The starting design is an 80-residue minibinder directed at an HPt domain-containing protein from Bacteroidota. All structures and binding outcomes described here are computed, and none is measured.

Target sequence: MVDLSFLKKFTKEDPQKMKRYISLYLDVAPKTFEEMQRNLKAGDWEQLRINAHSLKPQTDFMGISSLKEELIKIEEAVKLGHYDVVEELFNASLAISTKSEESLREMLGEL

Starting binder sequence: SKRAVNRAARGLERAMERHFGYALFLLANPGAPNRPELIREFLRLYDFFERQIAILGRSQRESDAEVAAGLADPDANDDQ

A model of the two together, with the target as the first chain:
Amino acid sequence: MVDLSFLKKFTKEDPQKMKRYISLYLDVAPKTFEEMQRNLKAGDWEQLRINAHSLKPQTDFMGISSLKEELIKIEEAVKLGHYDVVEELFNASLAISTKSEESLREMLGEL
Amino acid sequence: SKRAVNRAARGLERAMERHFGYALFLLANPGAPNRPELIREFLRLYDFFERQIAILGRSQRESDAEVAAGLADPDANDDQ
């Protein structure tokens, strides 16, 4: 679920600013997940952690708390060396991101 | 205070603009020779960004509690 309450307060509901930030997220997040998929397949755990880390402020800005929670789990698993669960956590994150992107595209079209 | 909230909001805007800029640059330039330096700068901005969100979130909950309790006009604080 996407909660735009923070973005609305931050932008003072200026529709052009809201469109800009939602569009930036929709450009960046899918590309970051593609990179994370490559990191996972290559076993590049540090780069995977860095990419998961980079998404967290974006999820806060868009109000996607369930995605932020999964990204934190990915970072913790990598930090603790629990690489065996990272693929499952990544797949869960990707599913949430895909659904949130659909919601954001609908909200963007209504601005 | 309103002054602290407004300073945090301006800081957040600058941090988010830089954050998206770093994210887009790194995605477009996976072999960039200064990539480790950019990643370190990005991580510093993320720490700053999390702190600003906490400040803004705390202030918003305090204002919402005042409105819910009937203590403040919700429009009186909208001048920044």

The binder lays two helices across a helical face of the target. From helix 1, Leu12 rests on target Phe6 and Phe10, Met16 on target Phe61, and Phe20 among target Leu24, Tyr25, Val28 and Gln58. Alongside them, binder Glu13 and Glu17 form salt bridges with target Lys17 and Arg20, respectively. Helix 2 runs from target Ile50, past His53 and Pro57, to Phe6 and Lys9. Each variant is compared with the working design, the best sequence up to that point.

## Variant 1: F49W

With F49W, the binder is predicted to bind about as strongly as the starting design. Phe49 in helix 2 lies against target Pro57, and tryptophan does the same, while binder Ala9 gains a contact with target Phe10. Either aromatic ring appears able to cover the proline. Phe49 is retained.

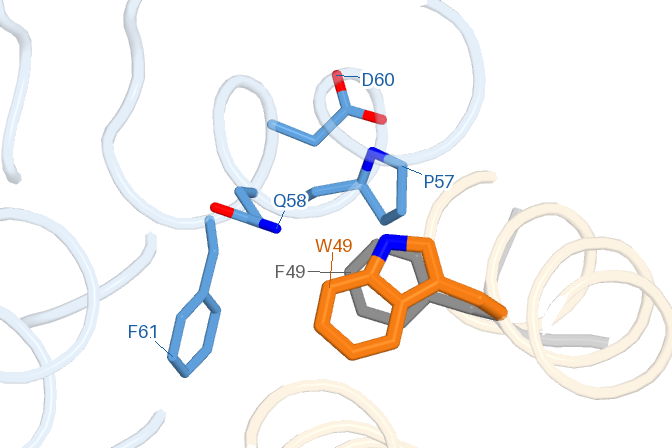
F49W is shown with the old side chain in gray, the new one in orange, and target Pro57, Gln58, Asp60 and Phe61 in blue. Dashes in these pictures mark polar contacts in a single prediction; the text counts only contacts that most of the models share.

## Variant 2: R35N

The R35N variant is modelled as binding less strongly than the working design. Arg35 in helix 2 only grazes target Gln47, and the asparagine variant cannot be placed reliably on the target. So slight a contact does not explain the loss. Arg35 stays.

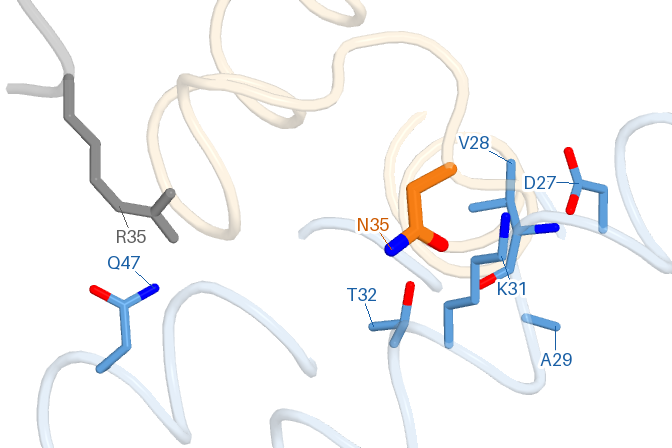
R35N is overlaid on the earlier design's pose, near target Lys31, Thr32 and Gln47.

## Variant 3: L24Q

The computed effect of L24Q is strongly beneficial. Binder Leu24 in helix 1 rests on target Val28; glutamine keeps that contact and adds a hydrogen bond to target Asp27. Its methylene groups can lie against the valine while its amide donates to the carboxylate, which probably suits this boundary between nonpolar and charged surface. The gain comes even though binder Glu17 loses its hydrogen bond to target Tyr21, and binder Leu43 and Tyr46 lose contact with target His53. This variant becomes the working design.

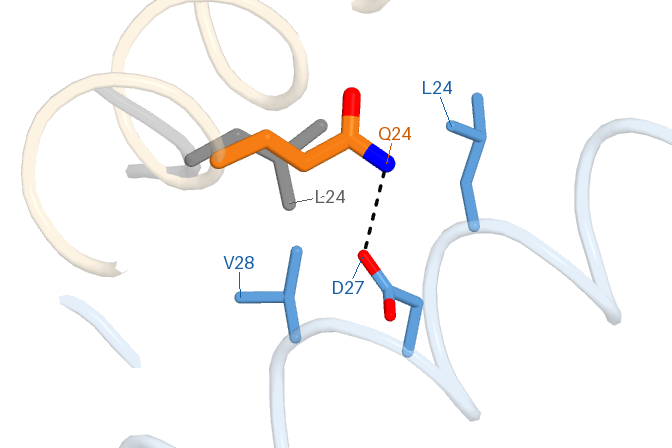
Binder edit L24Q is shown beside target Leu24, Asp27 and Val28.

## Variant 4: L12P

When the binder is modified by L12P, its predicted affinity falls sharply. In the working design, Leu12 of helix 1 nestles among target Phe6, Phe10 and Phe61, whereas proline reaches only Phe10. Binder Ala9 also loses its contact with target Phe10. Proline lacks the backbone amide hydrogen that a helix uses, so it may distort helix 1 as well as uncover the aromatic cluster. Leu12 is kept.

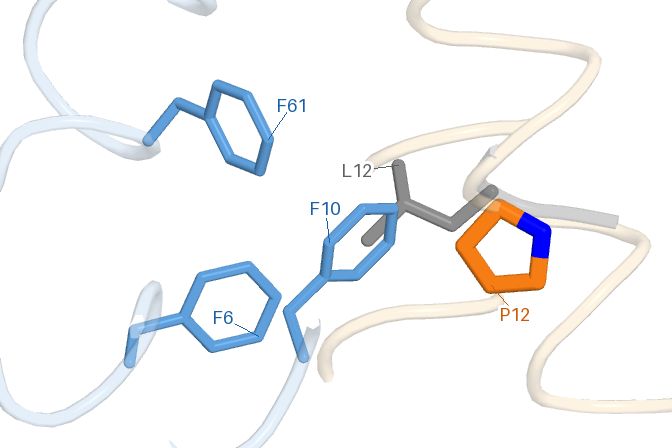
L12P is shown against target Phe6, Phe10 and Phe61.

## Variant 5: E50G

Relative to the working design, E50G lowers predicted affinity. Glu50 in helix 2 just brushes target Pro57, and glycine makes no lasting contact. Elsewhere, target Tyr21 loses its contact with binder Met16 and engages binder Glu17. Since little direct contact is given up at position 50, the cost may come from glycine's flexibility, which tends to destabilize helices. The edit is dropped.

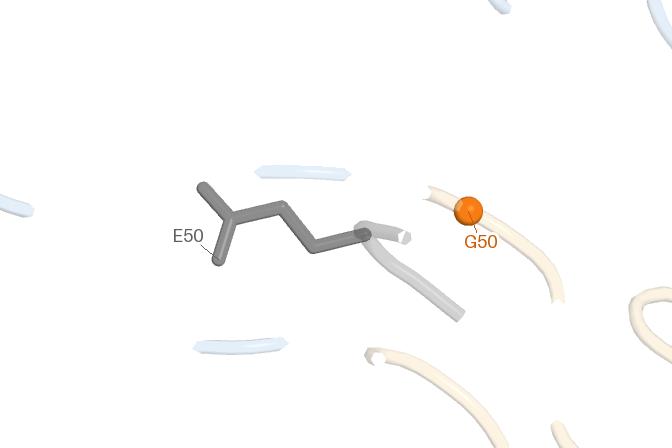
E50G is shown with the old binder laid onto the new pose and no target residue near enough to draw.

## Variant 6: M16A

M16A is predicted to disfavor binding strongly. Met16 extends from helix 1 to target Tyr21 and Phe61, and the alanine variant has no dependable bound arrangement. Methionine's flexible, sulfur-containing chain fits well against aromatic rings, and a methyl group is probably too short to fill the same space. Met16 remains.

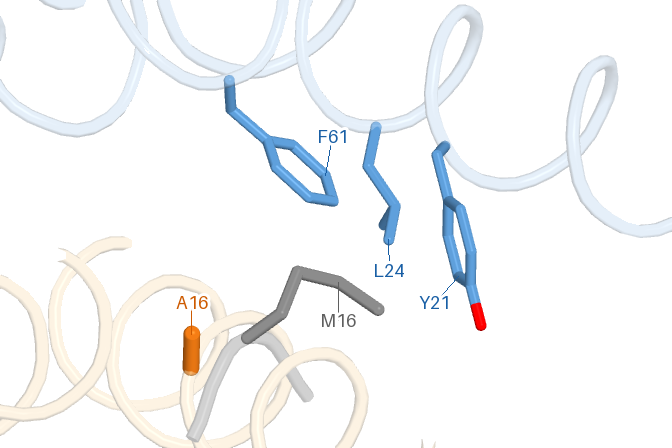
M16A is superposed on the earlier design's pose, with target Tyr21, Leu24 and Phe61.

## Variant 7: F20L

With F20L, the binder is expected to bind far more weakly than the working design. Phe20 in helix 1 is surrounded by target Leu24, Tyr25, Val28, Gln58 and Phe61. With leucine there, the binder's placement becomes uncertain. Leucine is also hydrophobic, which suggests that this site needs the size or flat shape of the ring. Phe20 is retained.

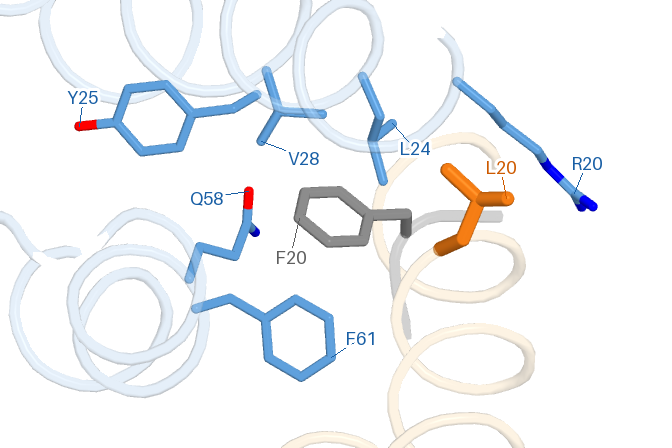
F20L is shown among target Leu24, Tyr25, Val28, Gln58 and Phe61.

## Variant 8: F49R

The F49R variant is modelled as binding less strongly than the working design, in which Phe49 contacts both Pro57 and Phe61 of the target. Arginine keeps only the proline contact, and binder Glu13 and Met16 lose their interactions with target Tyr21, although helix 2 regains contact with target His53. A charged side chain probably covers this nonpolar patch less well than phenylalanine or tryptophan. The edit is not adopted.

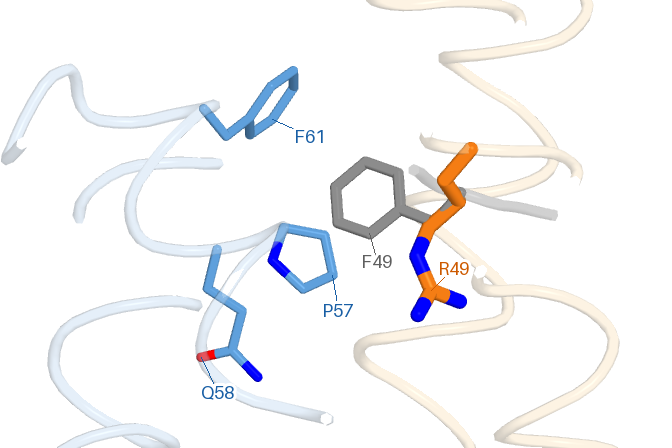
F49R is shown next to target Pro57, Gln58 and Phe61.

## Variant 9: L27M

The computed effect of L27M is strongly detrimental. Leu27 in helix 1 lies against target Val28 and Lys31, and methionine keeps both contacts while also reaching target Thr32. The contacts therefore do not account for the loss, though the compact, branched leucine may settle here more readily than a flexible chain. Leu27 stays.

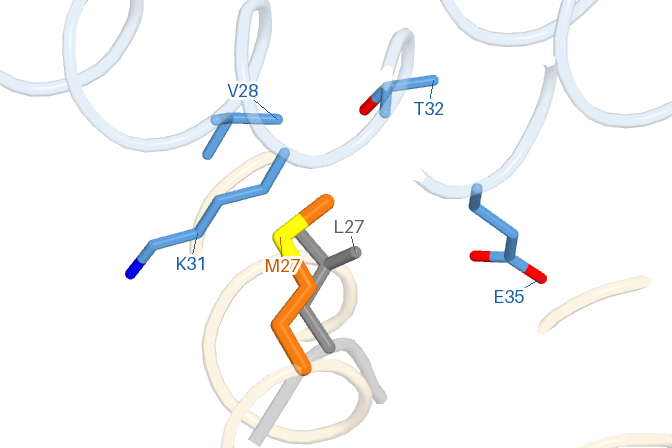
L27M is shown with target Val28, Lys31, Thr32 and Glu35.

## Variant 10: L27W

On introducing L27W, predicted affinity falls steeply. Whereas leucine sits on target Val28 and Lys31, the tryptophan variant yields no trustworthy bound structure. The indole may be too bulky, and together with the methionine result this suggests that shape matters more here than added hydrophobic surface. The working design is unchanged.

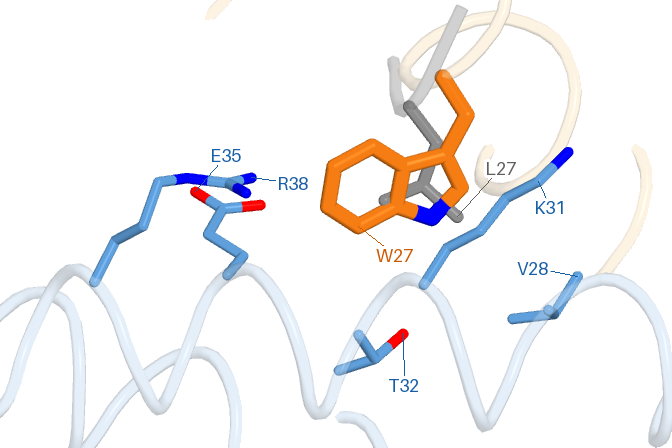
L27W is shown near target Val28, Lys31, Thr32, Glu35 and Arg38.

## Variant 11: A9W

Against the working design, A9W lowers the expected affinity. Ala9 in helix 1 touches target Phe10, and tryptophan extends to target Phe6 and Lys9 as well. Further along the helix, Met16 loses contact with target Tyr21 while binder Glu17 gains it. The large ring may shift how helix 1 sits, at a cost that outweighs its new contacts. Ala9 is kept.

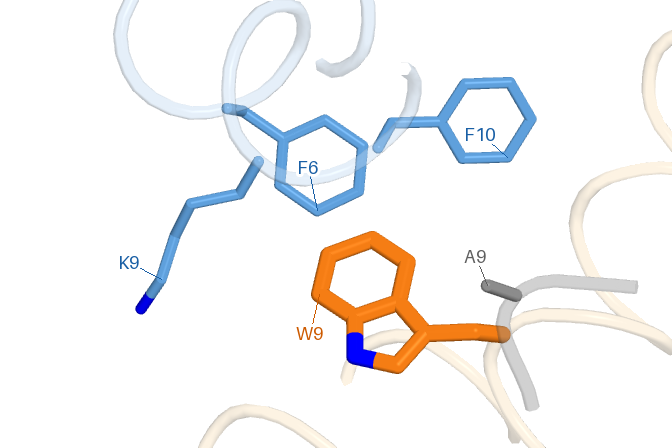
Binder edit A9W is shown beside target Phe6, Lys9 and Phe10.

## Variant 12: H19Y

H19Y, within helix 1, is predicted to disfavor binding. His19 lies against target Gln58 and hydrogen-bonds to it. Tyrosine preserves both interactions, touches target Pro57 and bonds to the backbone of target Ser54. However, the salt bridge from binder Glu13 to target Lys17 disappears, as does the contact of binder Phe20 with target Tyr25. Accommodating the longer side chain plausibly loosens the fit of the rest of the helix. His19 remains.

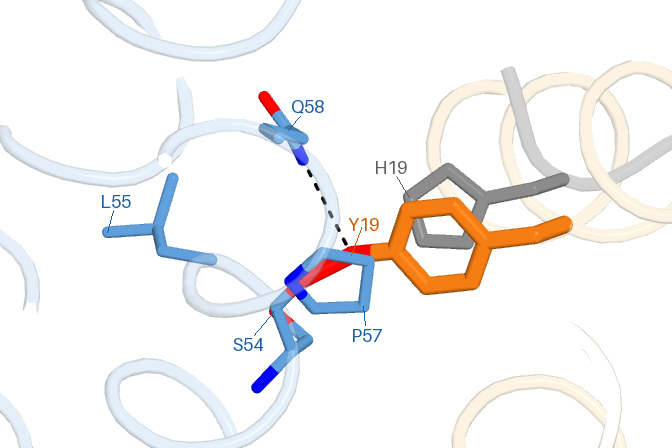
H19Y is shown with target Ser54, Leu55, Pro57 and Gln58.

## Variant 13: M16Y

With M16Y, the binder is predicted to bind much more weakly than the working design. Tyrosine retains methionine's contacts with target Tyr21 and Phe61 and also meets target Gln58, which loses its hydrogen bond to binder His19. The rigid ring may crowd that polar pairing. Taken with the alanine result, this points to a space best filled by a pliable side chain of intermediate size. The edit is set aside.

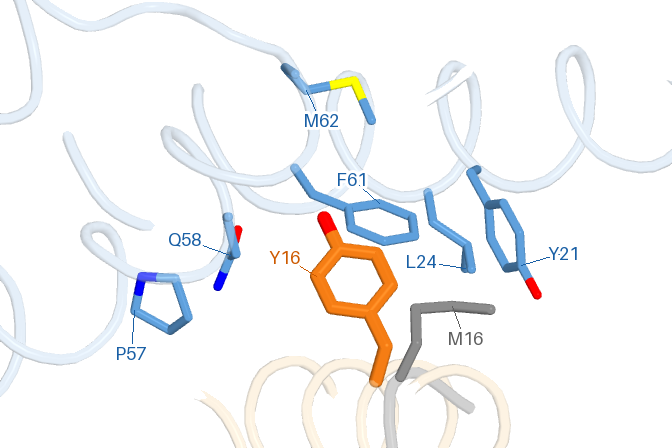
M16Y is shown among target Tyr21, Leu24, Gln58 and Phe61.

## Variant 14: L56F

The L56F variant is modelled as binding more strongly than the working design. Leu56 in helix 2 contacts target Phe6 and Phe10; phenylalanine keeps both and adds target Lys9. Binder Tyr46 also recovers its contact with target His53. The new ring probably complements the target's aromatic pair while lying along the aliphatic part of the lysine. L56F joins L24Q in the working design.

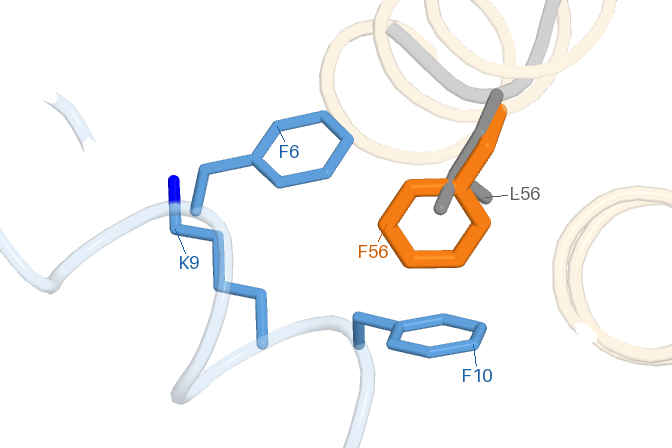
L56F is shown against target Phe6, Lys9 and Phe10.

## Variant 15: G57Y

The computed effect of G57Y is detrimental. Gly57 in helix 2 scarcely reaches target Phe6, whereas tyrosine rests against it. At the same time, binder Ile53 loses contact with target Asp60, and binder Asp64 loses its salt bridge to target Lys9. The added bulk may hold this stretch of helix away from its other partners. Gly57 is retained.

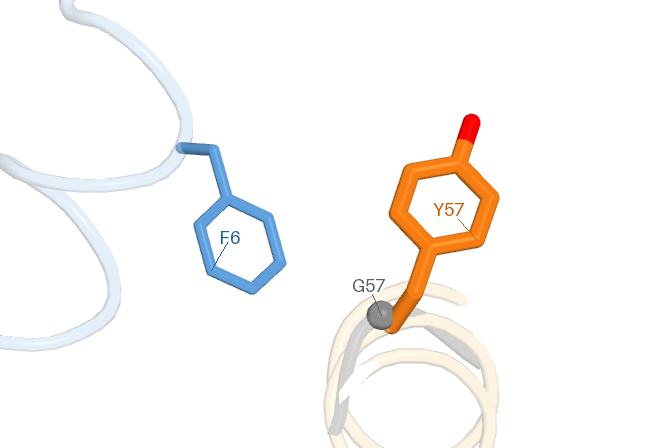
G57Y is shown next to target Phe6.

## Variant 16: F49T

When the binder carries F49T, its predicted affinity drops greatly. Phe49 covers target Pro57 and Phe61, and with threonine the binder cannot be positioned with confidence. A short, polar side chain probably leaves this patch unfilled. Of the replacements tried here, only aromatic tryptophan maintains predicted binding, consistent with a need for a broad ring. Phe49 stays.

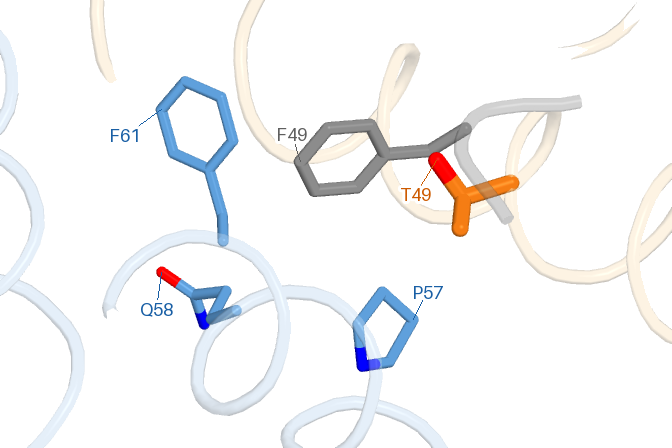
F49T is shown near target Pro57, Gln58 and Phe61.

## Variant 17: Q60S

Q60S leaves predicted affinity at about the level of the working design. Gln60 in helix 2 leans on target Lys9, and the shorter serine makes only marginal contact with it. This peripheral interaction seems to contribute little. Gln60 is kept.

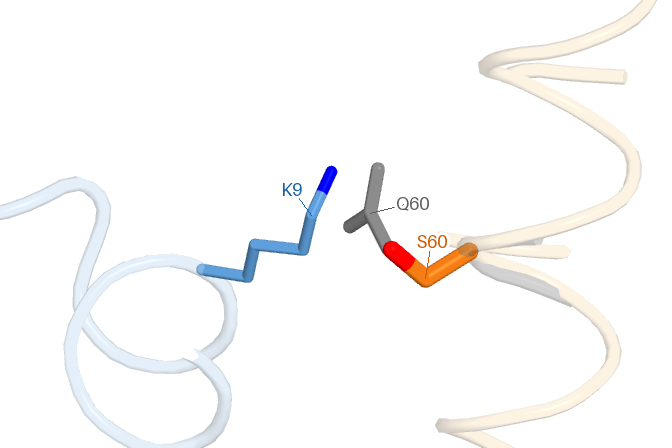
Q60S is shown beside target Lys9.

## Variant 18: Y46T

Y46T, within helix 2, is predicted to favor binding. Tyr46 contacts target His53 and Pro57, and threonine keeps both while adding target Ser54. Its neighbors gain as well: binder Leu43 meets target Ile50, binder Asp47 hydrogen-bonds to target His53, and binder Phe49 reaches target Gln58. The smaller side chain apparently lets helix 2 settle closer to the target. The edit is carried forward.

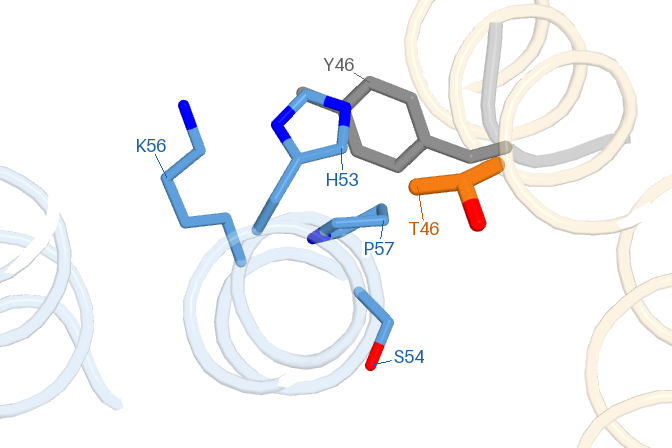
Y46T is shown with target His53, Ser54, Lys56 and Pro57.

## The final design and the target's preferences

The best design overall combines L24Q, L56F and Y46T, and is predicted to bind far more strongly than the starting design, through a confidently modelled interface.

Final binder sequence: SKRAVNRAARGLERAMERHFGYAQFLLANPGAPNRPELIREFLRLTDFFERQIAIFGRSQRESDAEVAAGLADPDANDDQ

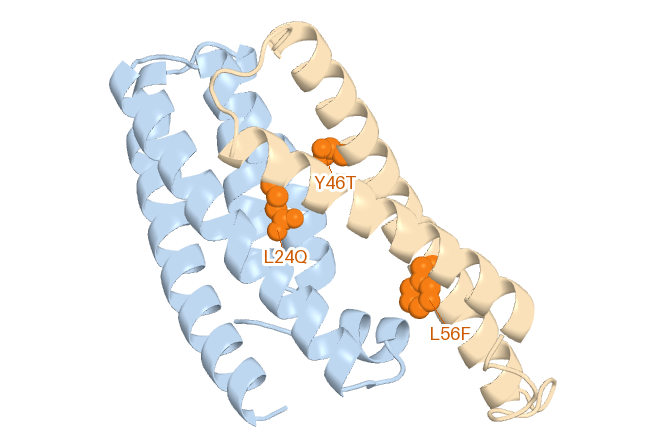
The whole final complex is shown with the target in pale blue, the binder in pale orange and the side chains that differ from the start as orange spheres.

The predictions favor a closely fitted nonpolar stripe along binder helix 1. It consists of leucine at 12 against target Phe6, Phe10 and Phe61, methionine at 16 against target Tyr21 and Phe61, phenylalanine at 20 in the site around target Tyr25, and leucine at 27 against target Val28 and Lys31. Beside this stripe they favor polar partners of suitable length: glutamine at 24 for target Asp27 and histidine at 19 for target Gln58. On helix 2 they favor an aromatic ring at 49 over target Pro57 and Phe61, phenylalanine at 56 by target Phe6 and Phe10, and the compact threonine at 46 facing target His53 and Ser54. Binder position 60 accepts either glutamine or serine.

The predictions disfavor shrinking binder positions 16, 20 or 49, placing arginine at 49, and introducing helix-weakening residues such as proline at 12 or glycine at 50. They also prefer arginine to asparagine at 35, for reasons the contacts leave open. Larger or longer side chains at binder positions 9, 16, 19, 27 and 57 fare worse even where they touch more of the target, so added contact is favored only when it suits the fit of both helices.